Fitting an antibody to a Thoeris anti-defense 2-like protein

The surface this antibody covers takes in a helix near the target's N-terminus, the loop just after it, and neighbouring strands and loops, mixing nonpolar side chains with charged ones. The target is a Thoeris anti-defense 2-like domain-containing protein, or possibly one domain of it.

Target sequence: MRFEDALAALKMGDAVARSGWNGTGMFIVLMPALYLPPFNTQDTARKVNDRTAKWIGKDTPLDCQPYIAMFTAQKQWQPGWVASQADLLADDWVVVPVEA

Starting antibody Fv: VH: EVQLQESGPSLVKPSQTLSLTCSVTGDSVTSLWWSWIRKFPGNKLEYMGYIDYSGETLYHPSLKSRISITRDTSKNQHYLQLSSVTTEDTATYYCANYNFTYWGEGTLVTVSA VL: DIVLTQSPATLSVTPGDSVSLSCRASQSVSQFLHWYQQKSHESPRLLIKYVDLRLSGIPSRFSGSGSGTDFTLSINSVETEDFGMYFCQQTYNEAFTFGGGTKLEIK

Predicted complex (target, then binder):
């Protein structure tokens, strides 16, 4: 499929890959927006952690817009995948199964 | 596990507004959007529209003048309003998540004088 | 709107038979064609997405094929639990549409 179709699949919550990545296990996903209350928020584990609070402050929420992330051949997540022009113009995009 | 449940009146009079609630429970589920679908007598399914994570909506063109989808994120609820109903709006109404893997049980709404 | 036409409307079979259900689109939907099962008094259940990607937990006797405008759901050796309605759905454009359904019933 073309990239515009791959993007539609990403928005549906599916993972996509280029078939030309030749079995590396790489794929991309759309990470949805994330809101976390400030580090100094009581009575919840779902809040800004100390690593992020170091940079934004203990009373600042995390208000994160959606982004595309890549699962690399090293089995690591790389936030902020950027499409090349070759990726945008490619027609070898495929939806791939991903175990949750 | 995510669970969805529709609720609201089962009988609505013509020209009134049909109002339904979808309640979402279970572990934290991040979703790109939440959808409403209805099934008419005779087994015809119609996609009605969605509301996304930012509160933006997209509606099926045939419903655009009568439909409103809203949400309350603090309650994990989404709402369907369909105004100026007729007997042709009699259907089973479902809510579903963005990839249609989780559906509510459905609620039958009858529009009758 | 993209019209999805399913045929046959009803398919009467004996358990153990193999069947094929057709879905035809009024225009190309690329690979954005999905299949649902709906049993009596239940909500729809997604079986196959993107033509041929079977969801986890769906039996291997279900398979999908096709492209563009012509799509097929195949059930190899129908079991008694498979009887019910089957719908195709396109998500190629934002005006998502469903087919009219095929009823799979016991002969």
């Amino acid at each position: 499929m073309r990239f515009e179709d791959a993007l539609a699949a990403l928005k549906m919550g599916d993972a996509v890959a280029r078939s030309g990545w030749n079995g590396t296990g790489m794929f991309i996903v759309l990470m949805p927006a994330l809101y976390l209350p400030p580090f100094n928020t009581q009575d919840t584990a779902r809040k800004v952690n100390d690593r992020t609070a170091k940079w934004i402050g203990k009373d600042t929420p995390l208000d994160c817009q959606p982004y595309i992330a890549m699962f690399t051949a090293q089995k690591q997540w790389q936030p902020g995948w950027v499409a090349s022009q070759a990726d945008l113009l490619a027609d070898d995009w495929v939806v791939v199964p991903v175990e949750a | 596990e995510v669970q969805l449940q529709e609720s609201g009146p089962s009988l609505v009079k013509p020209s009134q507004t049909l109002s339904l609630t979808c309640s979402v429970t279970g572990d934290s589920v991040t979703s790109l959007w939440w959808s409403w679908i209805r099934k008419f007598p005779g087994n015809k399914l119609e996609y009605m529209g969605y509301i996304d994570y930012s509160g933006e909506t997209l509606y099926h063109p045939s419903l655009k003048s009568r439909i409103s989808i809203t949400r309350d994120t603090s309650k994990n609820q989404h709402y369907l309003q369909l105004s100026s109903v007729t007997t042709e709006d009699t259907a089973t109404y479902y809510c579903a998540n963005y990839n249609f893997t989780y559906w509510g049980e459905g609620t039958l709404v009858t529009v009758s004088a | 709107d993209i019209v999805l036409t399913q045929s046959p409307a009803t398919l009467s079979v004996t358990p153990g038979d193999s069947v094929s259900l057709s879905c035809r689109a009024s225009q190309s939907v690329s690979q954005f064609l999905h299949w649902y099962q709906q049993k009596s008094h239940e909500s729809p259940r997604l079986l196959i997405k993107y033509v041929d990607l079977r969801l986890s937990g769906i039996p291997s006797r279900f398979s999908g094929s096709g492209s563009g405008t012509d799509f097929t759901l195949s059930i190899n050796s129908v079991e008694t639990e498979d009887f019910g309605m089957y719908f195709c759905q396109q998500t190629y454009n934002e005006a998502f549409t469903f087919g009219g359904g095929t009823k799979l019933e016991i002969k």

All structures and outcomes here come from computation, not experiment. Numbering is sequential along each chain. Antibody residues are marked VH or VL; unmarked ones belong to the target. Each mutant is built on, and compared with, the working design, the best so far.

Problem. VL leucine 53, in CDR-L2, rests against Val95 on a target strand. What happens on changing it to isoleucine?

Solution. The mutation is predicted to be harmless, but no help. The isomer still meets Val95, so branching seems to matter little. Leucine stays.

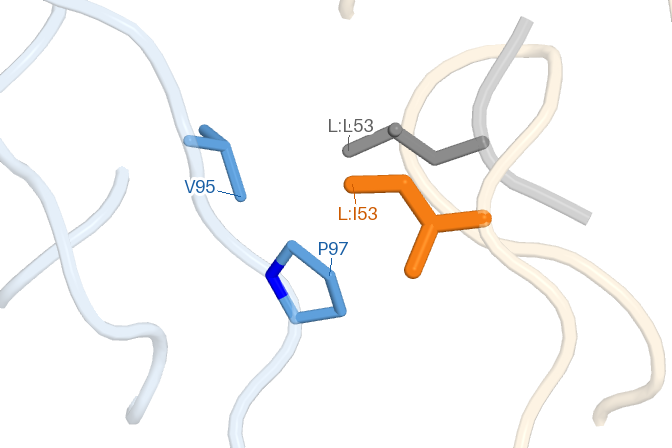
VL leucine 53 to isoleucine beside Val95 and Pro97, with the old side chain gray, the new orange and target residues blue. Throughout, dashed lines are the polar contacts of just the one model drawn; some don't hold up in repeat predictions, and the text doesn't count them.

Problem. In CDR-H2, VH Tyr53 lies against the loop residues Ala33 and Pro66. What follows from tyrosine 53 to glutamate?

Solution. The mutant ranks about level and is set aside. Glutamate only grazes Ala33, and VH Leu32 and VH Phe100 lose packing, while VL Ser30 gains a hydrogen bond to Asp5. The ring may contribute little.

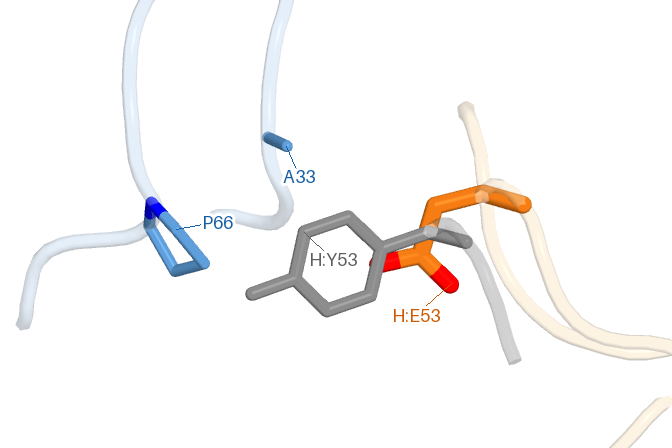
VH tyrosine 53 to glutamate, with Ala33 and Pro66.

Problem. Take VH tyrosine 53 to tryptophan together with VL phenylalanine 32 to arginine. The tyrosine touches Ala33 and Pro66; the phenylalanine, in CDR-L1, touches Asp5 and Ala8 on the helix. How does the pair fare?

Solution. Predicted affinity hardly moves, and neither is kept. Tryptophan adds contact with Gln65. Arginine retains Ala8, forms a salt bridge with Asp5 and hydrogen-bonds to the Glu4 backbone, and VL Ser30 again bonds to Asp5. Extra contacts need not bring a net gain.

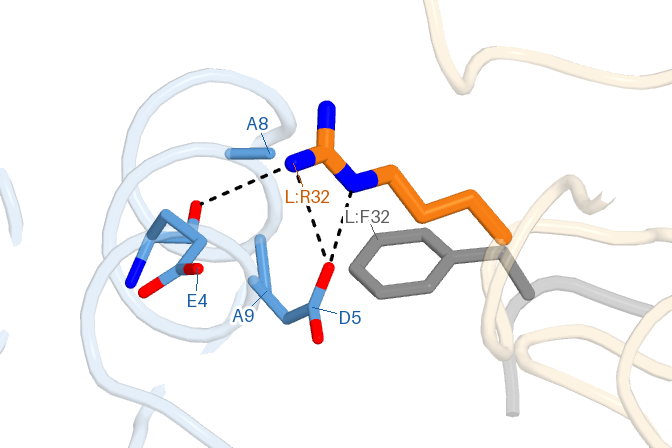
VL phenylalanine 32 to arginine, with Glu4, Asp5, Ala8 and Ala9.

Problem. VH Trp33, in CDR-H1, leans on Lys11 and Met12; VL Tyr92, in CDR-L3, has no lasting target contact. What about VH tryptophan 33 to phenylalanine with VL tyrosine 92 to lysine?

Solution. The pair is expected to enhance affinity, and both enter the working design. Phenylalanine keeps only Met12, while lysine makes a salt bridge with Asp5. The charge pairing or the smaller ring could be responsible; neither is tested alone.

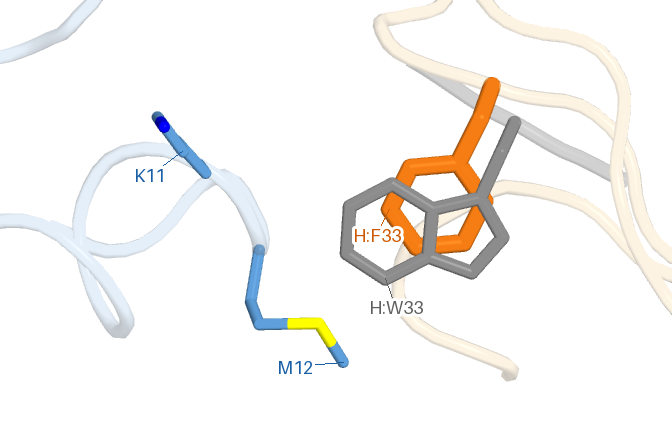
VH tryptophan 33 to phenylalanine, with Lys11 and Met12.

Problem. VH Asn99, in CDR-H3, just brushes Met12. What does asparagine 99 to isoleucine do?

Solution. This mutant ranks worse, so asparagine remains. Isoleucine does pack against Met12, but VH Tyr98 loses that residue and VH Tyr53 loses Ala33. A bulkier nonpolar group probably unsettles the loop's fit.

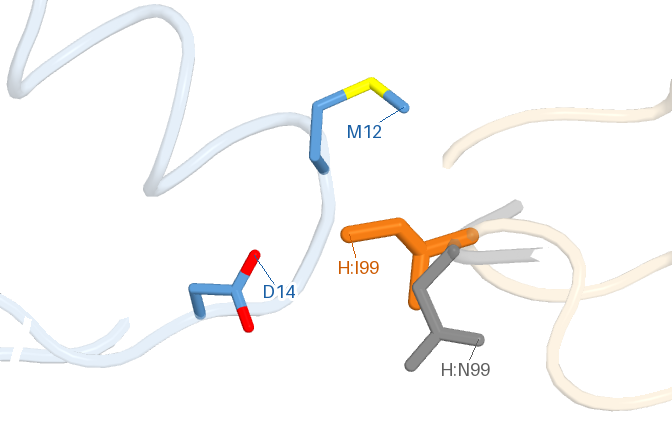
VH asparagine 99 to isoleucine, with Met12 and Asp14.

Problem. Does the hydroxyl of VH Tyr53, the residue against Ala33 and Pro66, matter? Consider tyrosine 53 to phenylalanine.

Solution. No real change in affinity is predicted, and tyrosine stays. The ring keeps Pro66 and trades Ala33 for Leu30, so the hydroxyl appears dispensable.

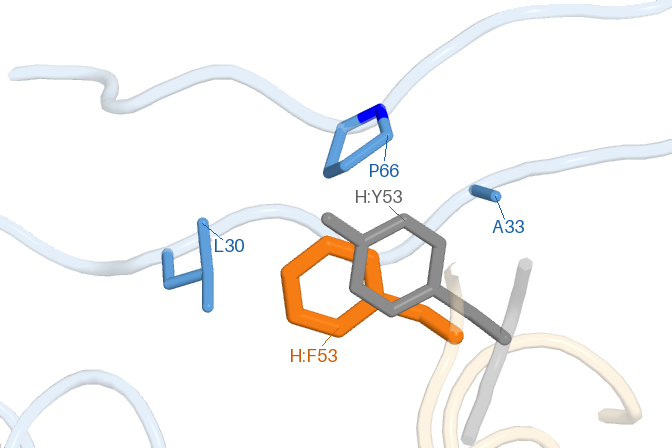
VH tyrosine 53 to phenylalanine, with Leu30, Ala33 and Pro66.

Problem. VH Tyr98, in CDR-H3, covers Met12 and Gly13 where the helix ends. How does tyrosine 98 to leucine compare?

Solution. It ranks much the same and is not adopted. Leucine holds Met12 alone. VL Thr91 gains Met12, but VH Leu32 loses Lys11, Leu30 and Pro32, so gains and losses may cancel.

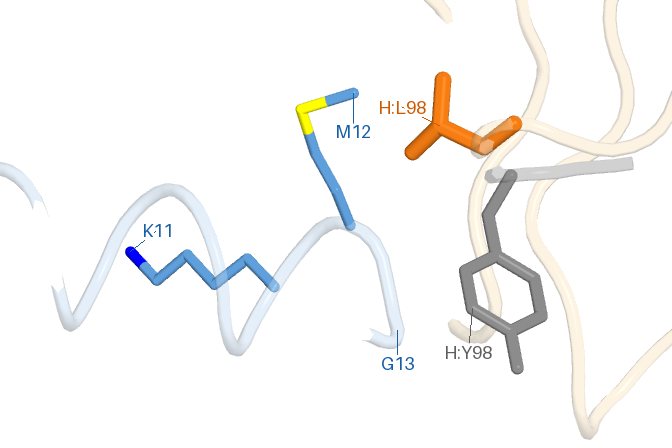
VH tyrosine 98 to leucine, with Lys11, Met12 and Gly13.

Problem. VH Ser28, in CDR-H1, touches and hydrogen-bonds to Arg46. What comes of serine 28 to aspartate?

Solution. The prediction is neutral, leaving serine in place. Despite its opposite charge, aspartate scarcely reaches Arg46, which suggests this contact is peripheral.

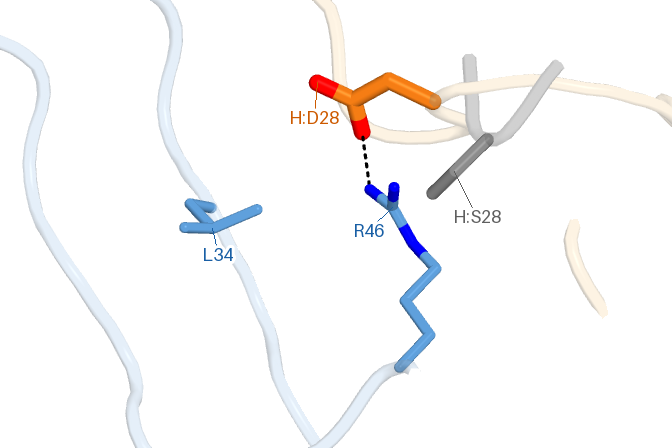
VH serine 28 to aspartate, with Leu34 and Arg46.

Problem. Return to the VH ring over Met12 and Gly13. What is the effect of tyrosine 98 to serine?

Solution. Serine is predicted to be helpful and joins the working design. It hydrogen-bonds to the Met12 backbone, VH Asn99 gains a backbone-to-backbone bond with Met12, and VL Thr91 packs against that methionine. Helix ends often expose unpaired carbonyls, and a small polar residue may let the loop reach them as tyrosine and leucine do not.

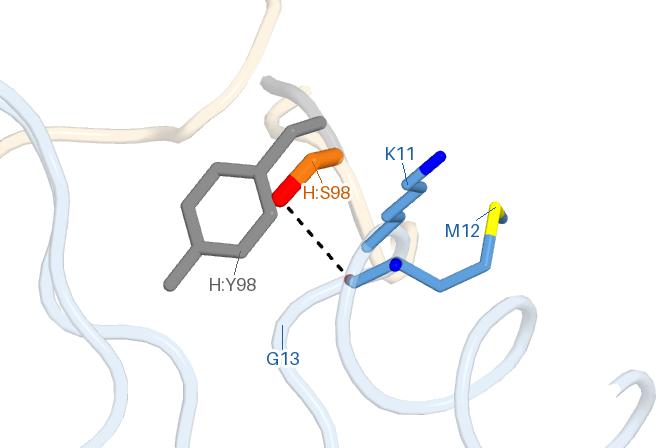
VH tyrosine 98 to serine, with Lys11, Met12 and Gly13.

Problem. VL Tyr50, in CDR-L2, contacts Ala9, Asp14 and Val95 and hydrogen-bonds to Asp14. What if we change tyrosine 50 to glycine?

Solution. The mutation is expected to reduce affinity sharply and is discarded. Glycine makes no stable contact, although VL Phe32 picks up Ala9. Tyrosine probably matters because it both fills a nonpolar patch and partners a carboxylate.

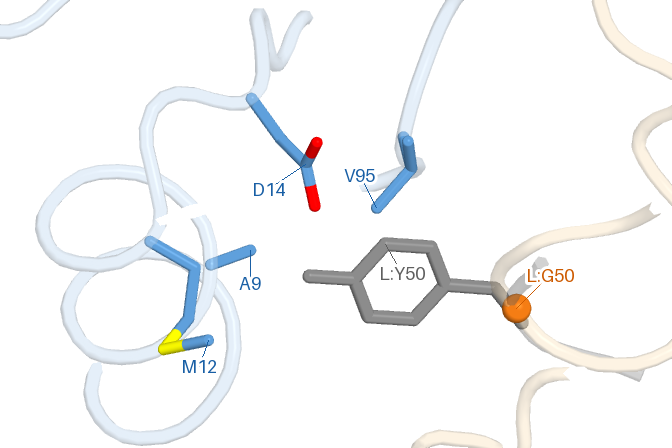
VL tyrosine 50 to glycine, with Ala9, Met12, Asp14 and Val95.

Problem. Against Ala33 and Pro66, how does VH tyrosine 53 to aspartate behave?

Solution. The ranking is essentially unchanged, as is the working design. Aspartate merely skims Pro32 and Ala33, while VH Leu32 gains Gly13. The position seems to tolerate rings and acids alike.

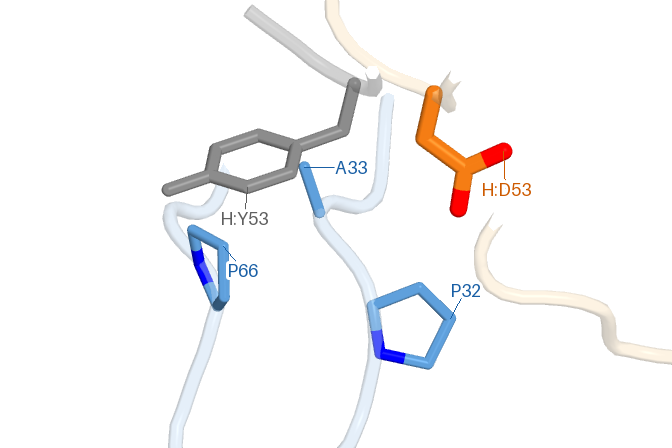
VH tyrosine 53 to aspartate, with Pro32, Ala33 and Pro66.

Problem. VH Asn99 now shares a backbone hydrogen bond with Met12. Where does asparagine 99 to phenylalanine lead?

Solution. It is predicted to be harmful and is dropped. The ring lies against Gly13, and the bond disappears. As with isoleucine, nonpolar bulk likely disturbs how the loop sits.

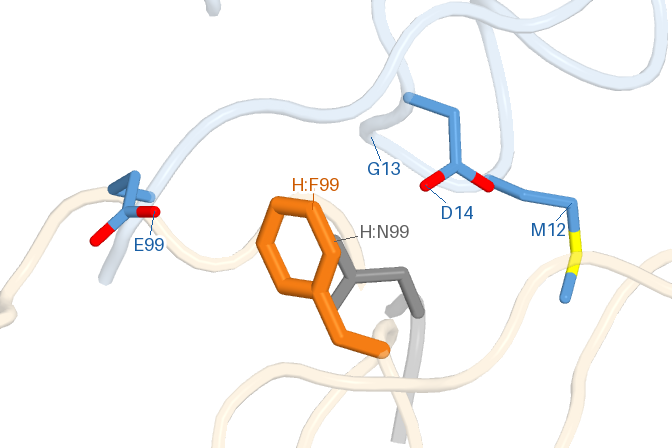
VH asparagine 99 to phenylalanine, with Met12, Gly13 and Asp14.

Problem. VL Phe32 still rests on Asp5 and Ala8. What does phenylalanine 32 to leucine bring?

Solution. The mutant ranks better and becomes the working design. Leucine touches only Asp5, so the contacts do not explain the gain.

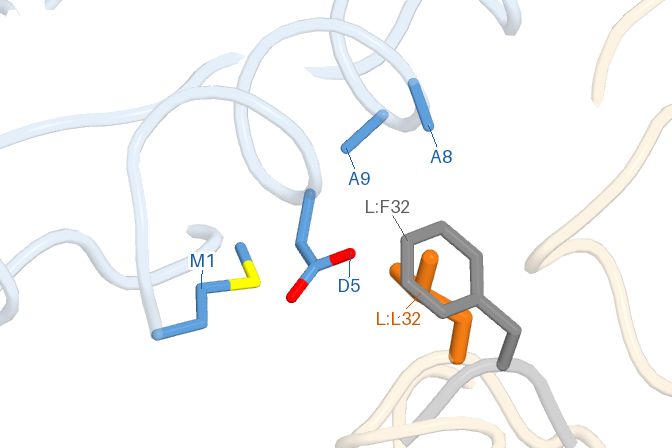
VL phenylalanine 32 to leucine, with Met1, Asp5, Ala8 and Ala9.

Problem. VH Leu58, in CDR-H2, makes no persistent target contact. What about leucine 58 to phenylalanine?

Solution. Affinity is expected to stay about the same, and leucine is retained. The larger side chain finds no steady contact either, presumably being too distant.

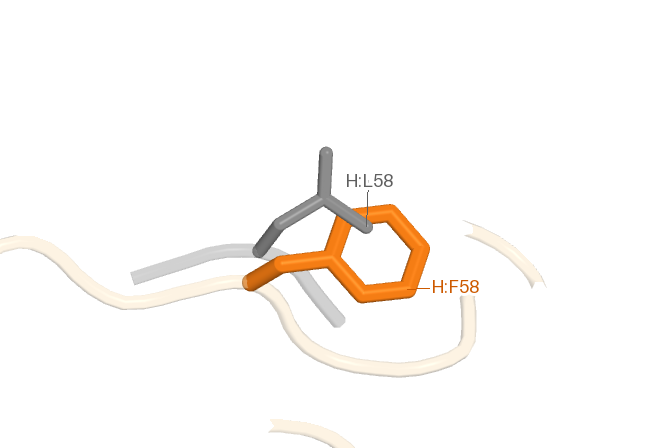
VH leucine 58 to phenylalanine, with no target residue near enough to draw.

Problem. VL Leu53 now touches both Val95 and Pro97. How does leucine 53 to isoleucine fare in this setting?

Solution. Again it ranks about equal and is not kept. Isoleucine holds Val95 without Pro97, implying that the proline contact adds little.

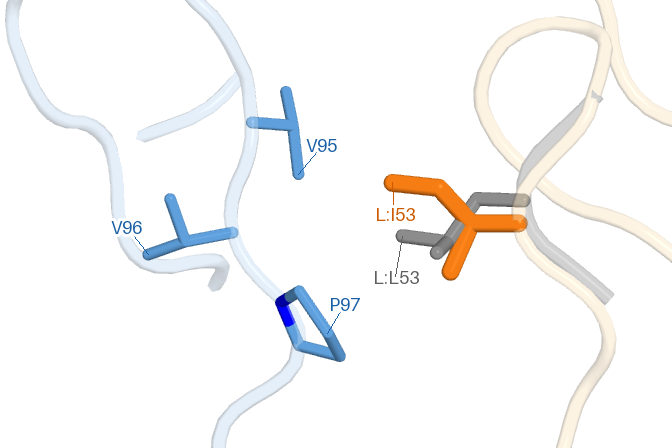
VL leucine 53 to isoleucine, with Val95, Val96 and Pro97.

The best design carries VH tryptophan 33 to phenylalanine, VH tyrosine 98 to serine, VL phenylalanine 32 to leucine and VL tyrosine 92 to lysine. It ranks far better than the start, with moderate confidence in its predicted interface.

Final sequence: VH: EVQLQESGPSLVKPSQTLSLTCSVTGDSVTSLFWSWIRKFPGNKLEYMGYIDYSGETLYHPSLKSRISITRDTSKNQHYLQLSSVTTEDTATYYCANSNFTYWGEGTLVTVSA VL: DIVLTQSPATLSVTPGDSVSLSCRASQSVSQLLHWYQQKSHESPRLLIKYVDLRLSGIPSRFSGSGSGTDFTLSINSVETEDFGMYFCQQTKNEAFTFGGGTKLEIK

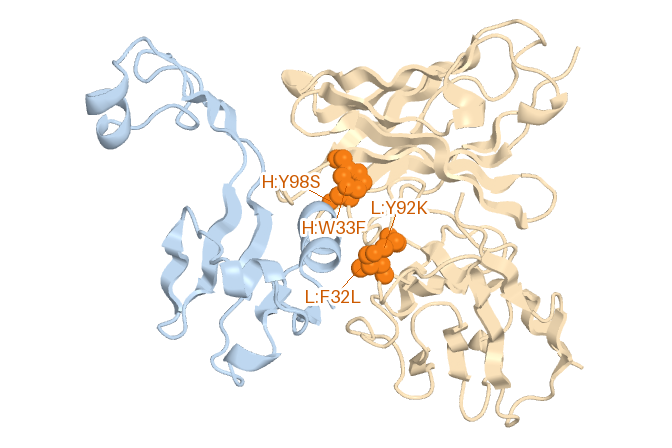
The final complex, with the target pale blue, the antibody pale orange and side chains differing from the start as orange spheres.

What, then, does this target want? The predictions favor surrounding Met12, here with VH Phe33, VH Phe100, VL Thr91 and VL Phe96, while small polar residues, VH Ser98 and VH Asn99, bond to its backbone. They favor tyrosine at VL 50, spanning Ala9, Val95 and Asp14; that aspartate also pairs with VL Lys49 and hydrogen-bonds to VH Asn99.

Near Asp5, they prefer leucine to phenylalanine at VL 32 and support VL Lys92, though only as tested alongside VH Phe33. VH Leu32 covers Lys11, Leu30 and Pro32, and either leucine or isoleucine serves at VL 53. VH 28, 53 and 58 appear tolerant of the changes tried. The predictions argue against nonpolar bulk at VH 99 and, most strongly, against removing the side chain at VL 50.